Designing a nanobody against the septum formation inhibitor Maf

The target, Maf from Alphaproteobacteria (possibly a single domain): MGQADRDFDSLGPENVRNINTQYGAGRTGTLSDGTRVTVRPGSSDGRPTLEMRNPTSNRGTEIRYDP

The starting binder, a nanobody numbered sequentially along its chain: QVKLEESGGGLVQAGRSLRLSCAASEHISSFYLLGWFRQAPGKERESVAVIFNLFGGESYADSVKGRFTISRDNAKKTLYLQMNSLKPEDTAVYYCAAIKDRPRVSFSWGQGTQVTVSS

Predicted structure:
């Protein structure tokens, strides 16, 4: 979670909240362009994951970090 | 690590245009995300414009919609931000950011370029 947390913070998200996901505890926030950003554990392998999602298209990417 | 170098900043009058460039040390066509962010003195960094490479599409902060256009030239490994109808409120250090997935995930920031808009 270390580098993924730092990258999440570096994006400058607003309205940051702690969340519970089916993969564990994480954080979510919103960038000024509307992009939703979430940092959480990965799905099947527990790898830290940074998710970025366009709120209009509801499309996004998941970026999986090395432990 | 991907190196990013911004250029094209400067002092311009309100209402004028400026184009920022961000040169990458690697091909940018396969990056997950490319974007421009800015930070004014005493304020938090904010996203200005973002390109989502895998699914397409661009997003813009409401404060810049209709005035700024993000684009890229894959052959030149360069990300651009065309800034039209500049306002004093656009004054900030502008940073480019890139996230790539190969050979492993990396998240890179440039050093920034200053844009100052005078009234």
């Amino acid at each position: 979670m270390g580098q993924a947390d730092r990258d999440f913070d570096s994006l400058g998200p607003e309205n940051v909240r702690n969340i519970n996901t089916q993969y564990g505890a994480g954080r979510t926030g919103t960038l000024s362009d509307g992009t939703r950003v979430t940092v959480r554990p990965g799905s099947s392998d527990g790898r830290p994951t940074l998710e970025m999602r366009n709120p209009t298209s509801n499309r996004g990417t998941e970026i999986r970090y090395d432990p | 690590q991907v190196k990013l170098e911004e250029s094209g900043g400067g002092l311009v009058q309100a209402g004028r245009s400026l184009r920022l460039s961000c040169a990458a040390s690697e091909h940018i066509s396969s990056f997950y995300l490319l974007g421009w962010f800015r930070q004014a003195p005493g304020k938090e960094r904010e996203s200005v414009a973002v390109i989502f490479n895998l699914f397409g599409g661009e997003s813009y902060a409401d404060s810049v919609k209709g005035r700024f256009t993000i684009s890229r030239d894959n052959a030149k490994k360069t990300l651009y931000l065309q800034m039209n109808s500049l306002k004093p409120e656009d004054t900030a250090v502008y940073y480019c950011a890139a996230i790539k997935d190969r050979p492993r995930v990396s998240f890179s920031w440039g050093q920034g370029t200053q844009v100052t808009v005078s009234s």

All structures here are computed, and every effect is a prediction from the modelled interface, not a measurement.

Problem: Should I expect glycine in place of the binder's Tyr32 (CDR1) and serine in place of Phe55 (CDR2) to leave binding intact, or change it?

Solution: Change it, much for the worse, the prediction says. The original rings rest on target Ile63 and Arg59, respectively. Removing both plausibly costs packing, and the variant finds no reliable pose. The starting design remains the running best.

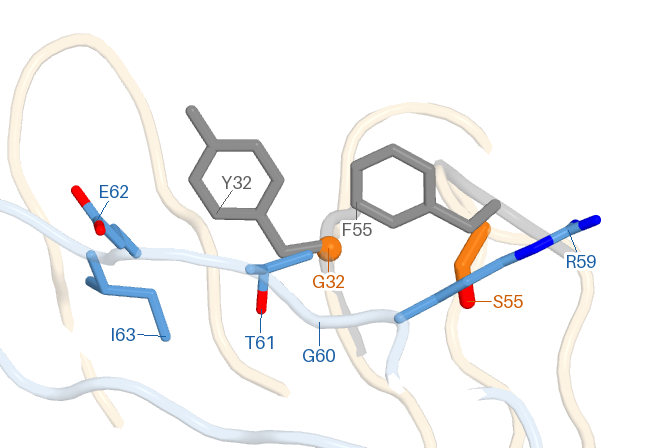
Binder Gly32 and Ser55 near target Arg59 and Ile63, with old side chains gray, new ones orange and target residues blue. Here and below, any dashes link polar atoms that lie close in one sampled model; the text counts only contacts that most of the models share.

Problem: I'm considering threonine in place of Val105 and glutamate in place of Phe107, both in CDR3. Worth it?

Solution: Probably not; predicted binding falls sharply. Val105 meets target Ile63 and Tyr65, while Phe107 covers target Asp7, Leu11 and Leu50. The variant cannot be placed confidently, perhaps because polar groups suit this largely greasy surface poorly.

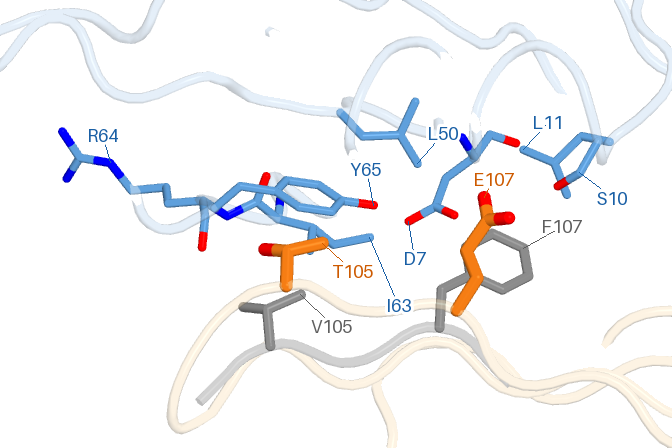
Binder Thr105 and Glu107 near target Asp7, Leu11, Ile63 and Tyr65.

Problem: Isoleucine in place of Leu54, in CDR2: good idea or bad?

Solution: Bad idea here; modelled binding drops steeply. Leu54 has no lasting contact with the target, so contacts do not explain why the pose becomes uncertain.

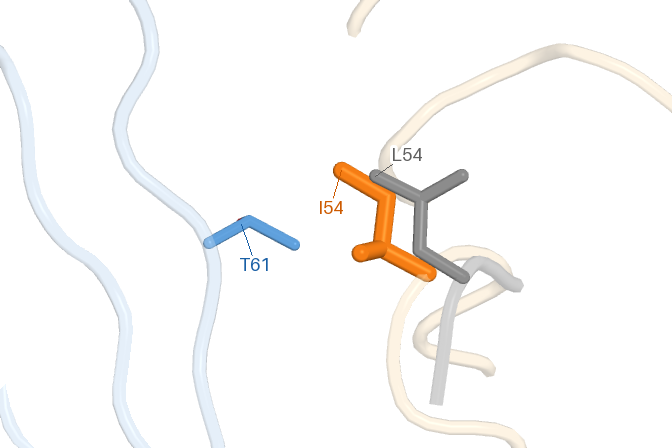
Binder Ile54 near target Thr61.

Problem: How is binding affected by glutamine in place of Phe55 and tyrosine in place of Phe107?

Solution: Very negatively, by prediction. Both add polarity where plain rings lay against the target, at its Arg59 and around its Leu11. No convincing complex emerges, and either substitution could be responsible.

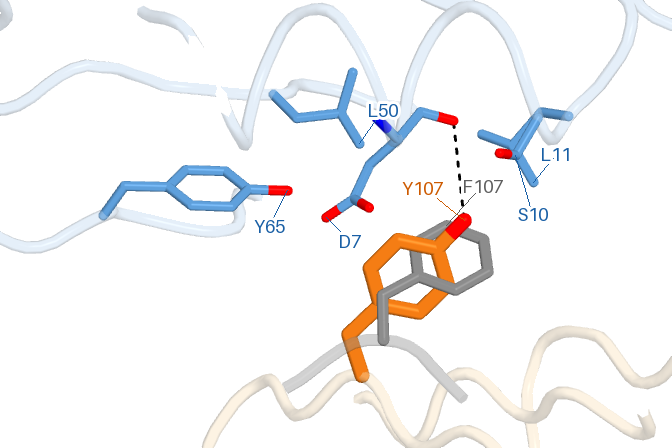
Binder Tyr107 near target Asp7, Leu11 and Leu50.

Problem: Say what serine in place of Phe52 and threonine in place of Ser59, both in CDR2, do to the interaction.

Solution: They greatly loosen the predicted interaction. Phe52 spans target Thr35, Met52, Arg53 and Asn54, and Ser59 hydrogen-bonds to target Asp33. Lost bulk or threonine's extra methyl could explain the lack of a settled pose.

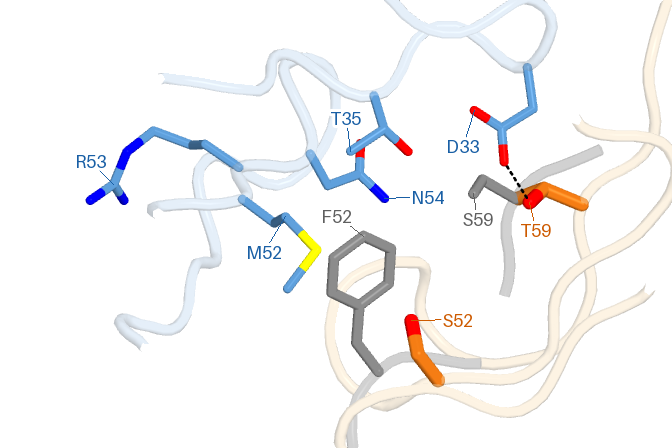
Binder Ser52 and Thr59 near target Asp33, Met52 and Asn54.

Problem: Assess whether threonine in place of Val50 (CDR2), with glycine in place of Phe107, is likely to gain or lose affinity.

Solution: It is predicted to lose a great deal. Val50 leans on target Asp33, and glycine has no side chain to cover target Leu11. The variant's position is unresolved, and the blame cannot be divided.

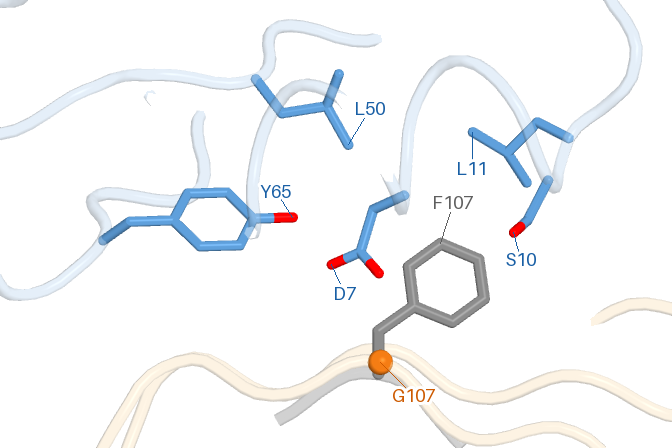
Binder Gly107 near target Asp7, Leu11 and Leu50.

Problem: Should I expect histidine in place of Ser59 and tyrosine in place of Phe107 to preserve binding, or change it?

Solution: Expect a large change for the worse. Histidine may crowd target Asp33, serine's hydrogen-bond partner, while tyrosine brings a hydroxyl toward the target's leucines. No dependable pose is found.

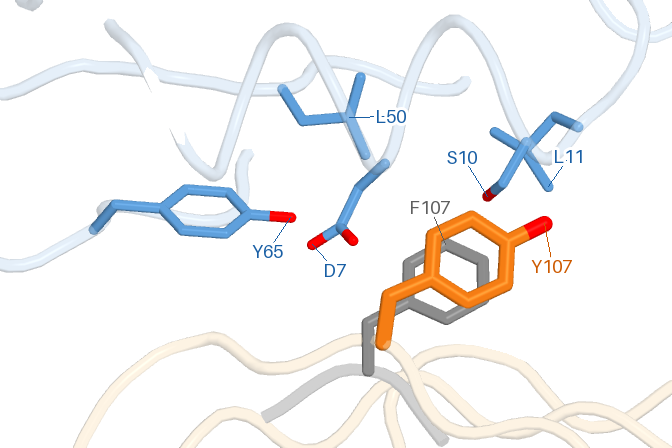
Binder Tyr107 near target Ser10, Leu11 and Leu50.

Problem: What about arginine in place of Tyr32 and valine in place of Ile99, in CDR3? Worth it?

Solution: Probably not; binding is predicted to fall. Both original residues touch target Ile63, and Ile99 also reaches target Met52. Valine shortens that reach, and the variant's placement is doubtful.

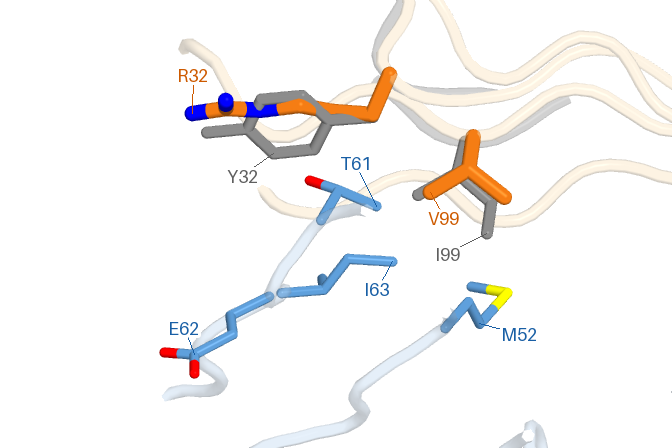
Binder Arg32 and Val99 near target Met52 and Ile63.

Problem: Arginine in place of Tyr32, alone: good idea or bad?

Solution: Neither, really. Predicted binding holds steady, and the running best is unchanged. Arginine lies against target Ile63 as tyrosine did, so a ring seems unnecessary. This implicates Val99 in the previous loss, at least alongside Arg32.

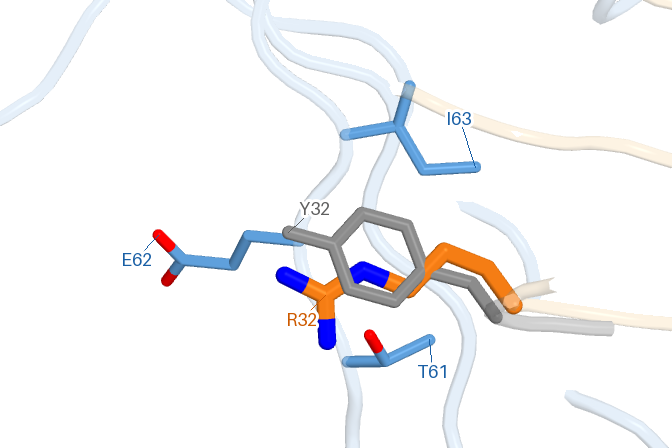
Binder Arg32 near target Thr61, Glu62 and Ile63.

Problem: How is binding affected by leucine in place of Phe52 and isoleucine in place of Leu54?

Solution: Positively, in the prediction, and this becomes the running best. Leu52 keeps target Met52 and Asn54 but lets go of target Thr35 and Arg53, while Ile54 makes no stable contact. Since Ile54 alone fared badly, the smaller Leu52 probably helps, by itself or through the pairing.

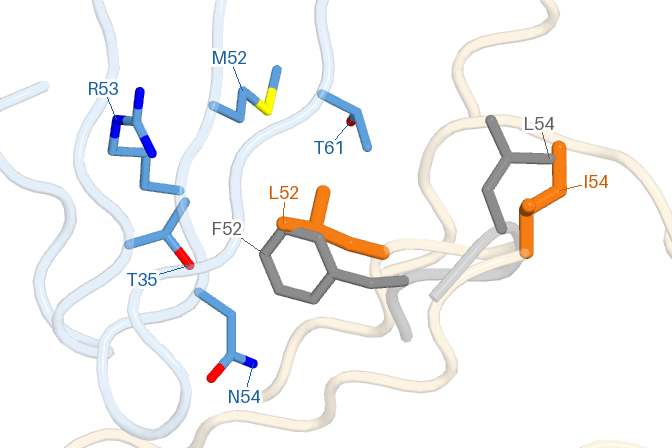
Binder Leu52 and Ile54 near target Thr35, Met52 and Asn54.

Problem: Say what leucine in place of Phe55 and isoleucine in place of Val105 do to the interaction.

Solution: They loosen it severely in the model. Phe55 now rests on target Thr61, and Val105 on target Ile63 and Tyr65. Both replacements are hydrophobic, yet no trustworthy pose results, suggesting that shape matters at one or both sites.

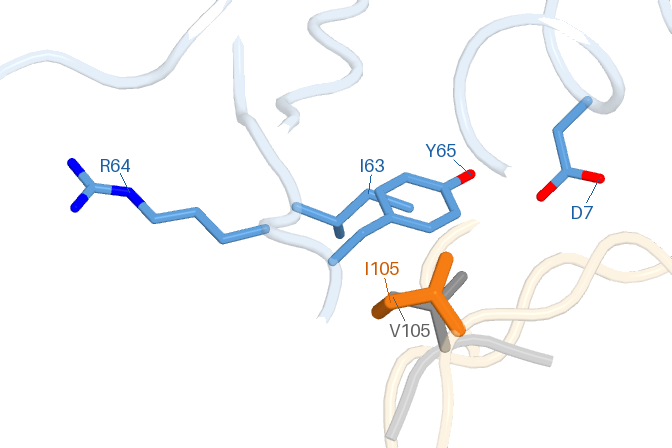
Binder Ile105 near target Ile63 and Tyr65.

Problem: Assess whether aspartate in place of Phe55, with phenylalanine in place of Ser59, is likely to gain or lose affinity.

Solution: A heavy loss is predicted, with no clear binding position. Ser59 now hydrogen-bonds to target Asp33 and Thr35, which phenylalanine's ring cannot do. Aspartate also puts a charge where a ring met target Thr61.

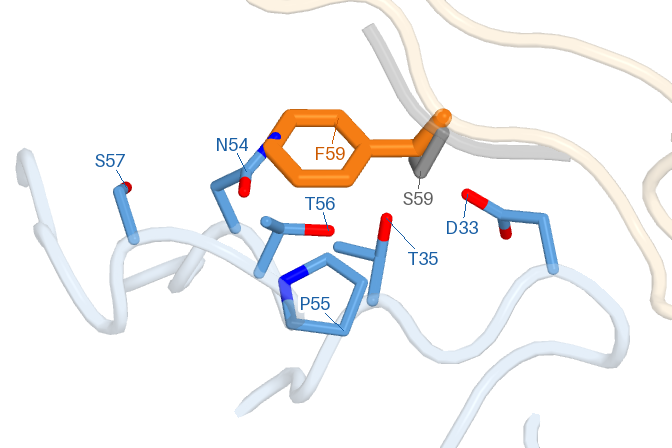
Binder Phe59 near target Asp33, Thr35 and Pro55.

Problem: Should I expect tryptophan in place of Phe107 to leave binding intact, or change it?

Solution: Expect it to get far worse. Phe107 sits against Asp7, Ser10 and Leu11 on a target helix. The variant has no credible pose, so the larger ring system is probably too bulky there.

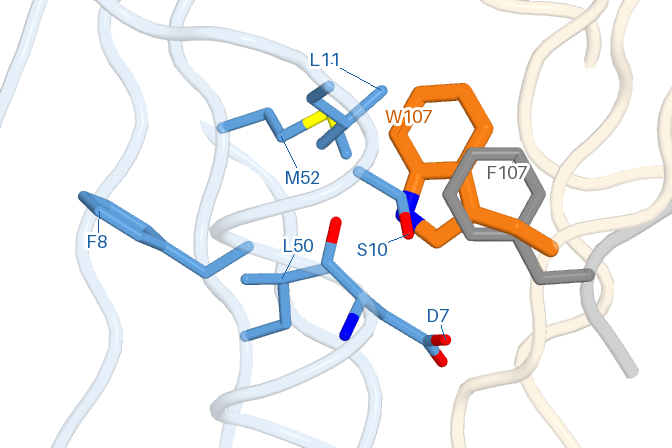
Binder Trp107 near target Asp7, Ser10 and Leu11.

Problem: I'm weighing tyrosine in place of Ser59 and phenylalanine in place of Ile99. Worth it?

Solution: Probably not; a steep fall in binding is predicted. Ile99 only grazes target Leu50, Met52 and Ile63, while Ser59 nestles by target Asp33 and Thr35. Either ring may overfill its site, and the complex cannot be modelled confidently.

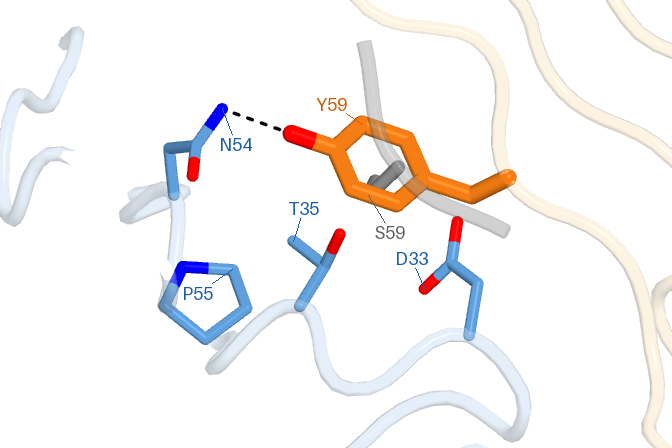
Binder Tyr59 near target Asp33, Thr35 and Pro55.

Problem: Phenylalanine in place of Leu52 and glutamate in place of Arg104, in CDR3: good idea or bad?

Solution: Bad idea; computed affinity drops. Arg104's salt bridge with target Asp66 gives way to neighbouring negative charges. Phe52 regains target Thr35 and Arg53 but loses target Met52, and the binder's Ser59 stops bonding to Thr35. Either substitution could contribute.

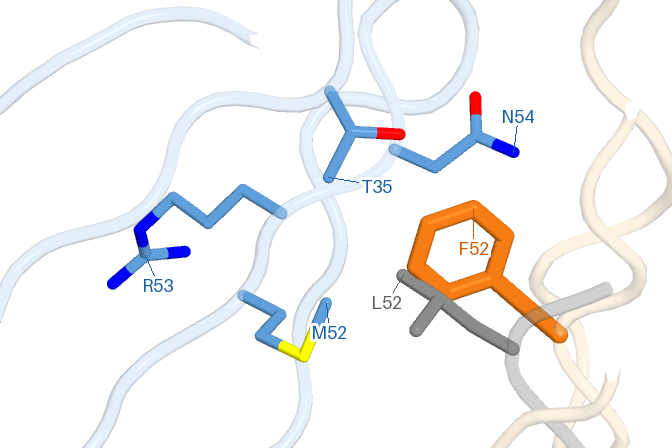
Binder Phe52 near target Thr35, Met52, Arg53 and Asn54.

Problem: How is binding affected by methionine in place of Leu33, in CDR1?

Solution: Positively, by prediction, so Met33 joins Leu52 and Ile54 in the running best. Old and new side chains both touch target Met52. The contacts alone do not explain the gain, though flexible methionine may fit more snugly.

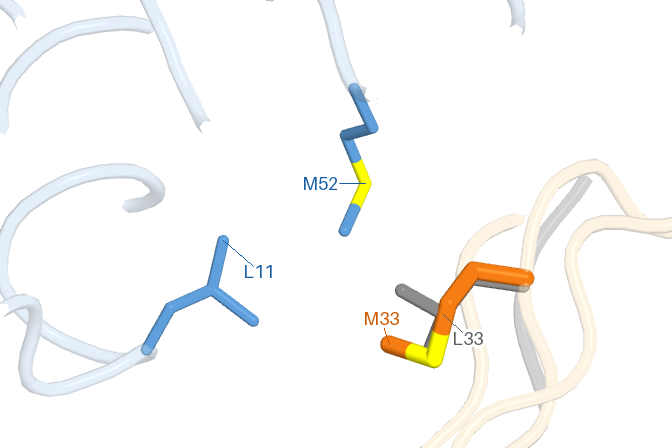
Binder Met33 near target Leu11 and Met52.

Problem: Say what leucine in place of Ser59 does to the interaction.

Solution: It drastically loosens the predicted interaction, leaving the pose uncertain. Leucine is larger and cannot make serine's hydrogen bonds to target Asp33 and Thr35. Together with the earlier variants here, this suggests a need for a very small polar side chain.

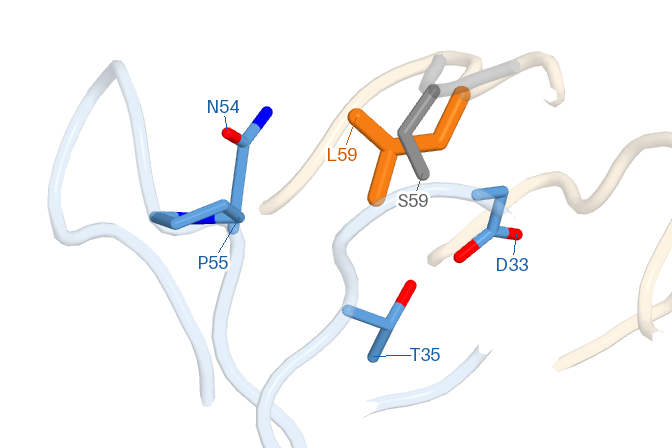
Binder Leu59 near target Asp33, Thr35 and Pro55.

Problem: Assess whether proline in place of Tyr32, with leucine in place of Phe107, is likely to gain or lose affinity.

Solution: It is predicted to gain, and both substitutions are kept. Pro32 retains tyrosine's contacts with target Thr61 and Ile63. Leu107 holds target Asp7 and Leu11 but releases target Ser10, which gains hydrogen bonds from the binder's framework Arg45 and Trp109. Leucine may make room and proline may stiffen CDR1, but neither is tested alone.

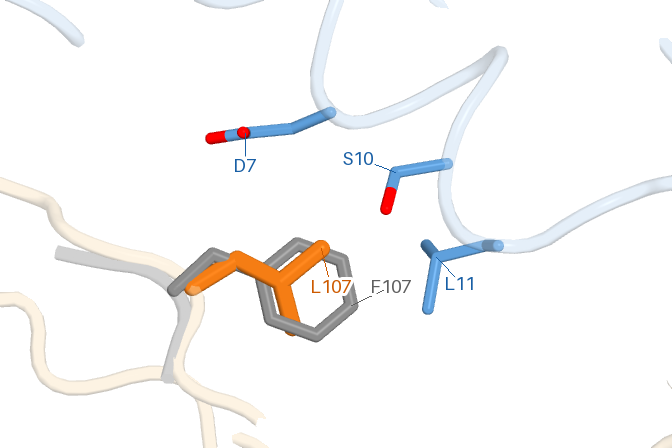
Binder Leu107 near target Asp7, Ser10 and Leu11.

The best design overall carries Pro32, Met33, Leu52, Ile54 and Leu107, and is predicted to bind far better than the start, with a confident interface: QVKLEESGGGLVQAGRSLRLSCAASEHISSFPMLGWFRQAPGKERESVAVILNIFGGESYADSVKGRFTISRDNAKKTLYLQMNSLKPEDTAVYYCAAIKDRPRVSLSWGQGTQVTVSS

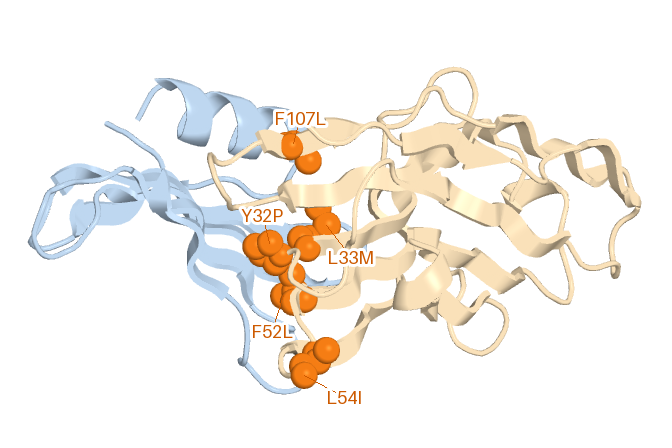
The final complex, with the target pale blue, the binder pale orange and the changed side chains as orange spheres.

The predictions favor moderately sized hydrophobic side chains over the target's greasy surfaces. Binder Met33 and Leu52 cover target Met52, while binder Pro32, Ile99 and Val105 gather around target Ile63. Binder Phe37, Leu107 and Trp109 meet the helix at target Leu11. Position 32 tolerates quite different side chains, whereas every variant replacing binder Phe55, by target Arg59 and Thr61, fares poorly, though always with another substitution.

The favored polar contacts come from binder Ser59 to target Asp33 and Thr35, from framework Ser47 to target Ser32 and Asp33, and from Arg45 and Trp109 to target Ser10. The binder's backbone at Gly56 and Glu58 also bonds to target Asn54.

The predictions argue most directly against leucine at binder position 59, tryptophan at 107, and isoleucine at 54 without Leu52. Paired substitutions also caution against other replacements for Ser59, resizing Ile99, polar residues or glycine at 107, and a negative charge facing target Asp66.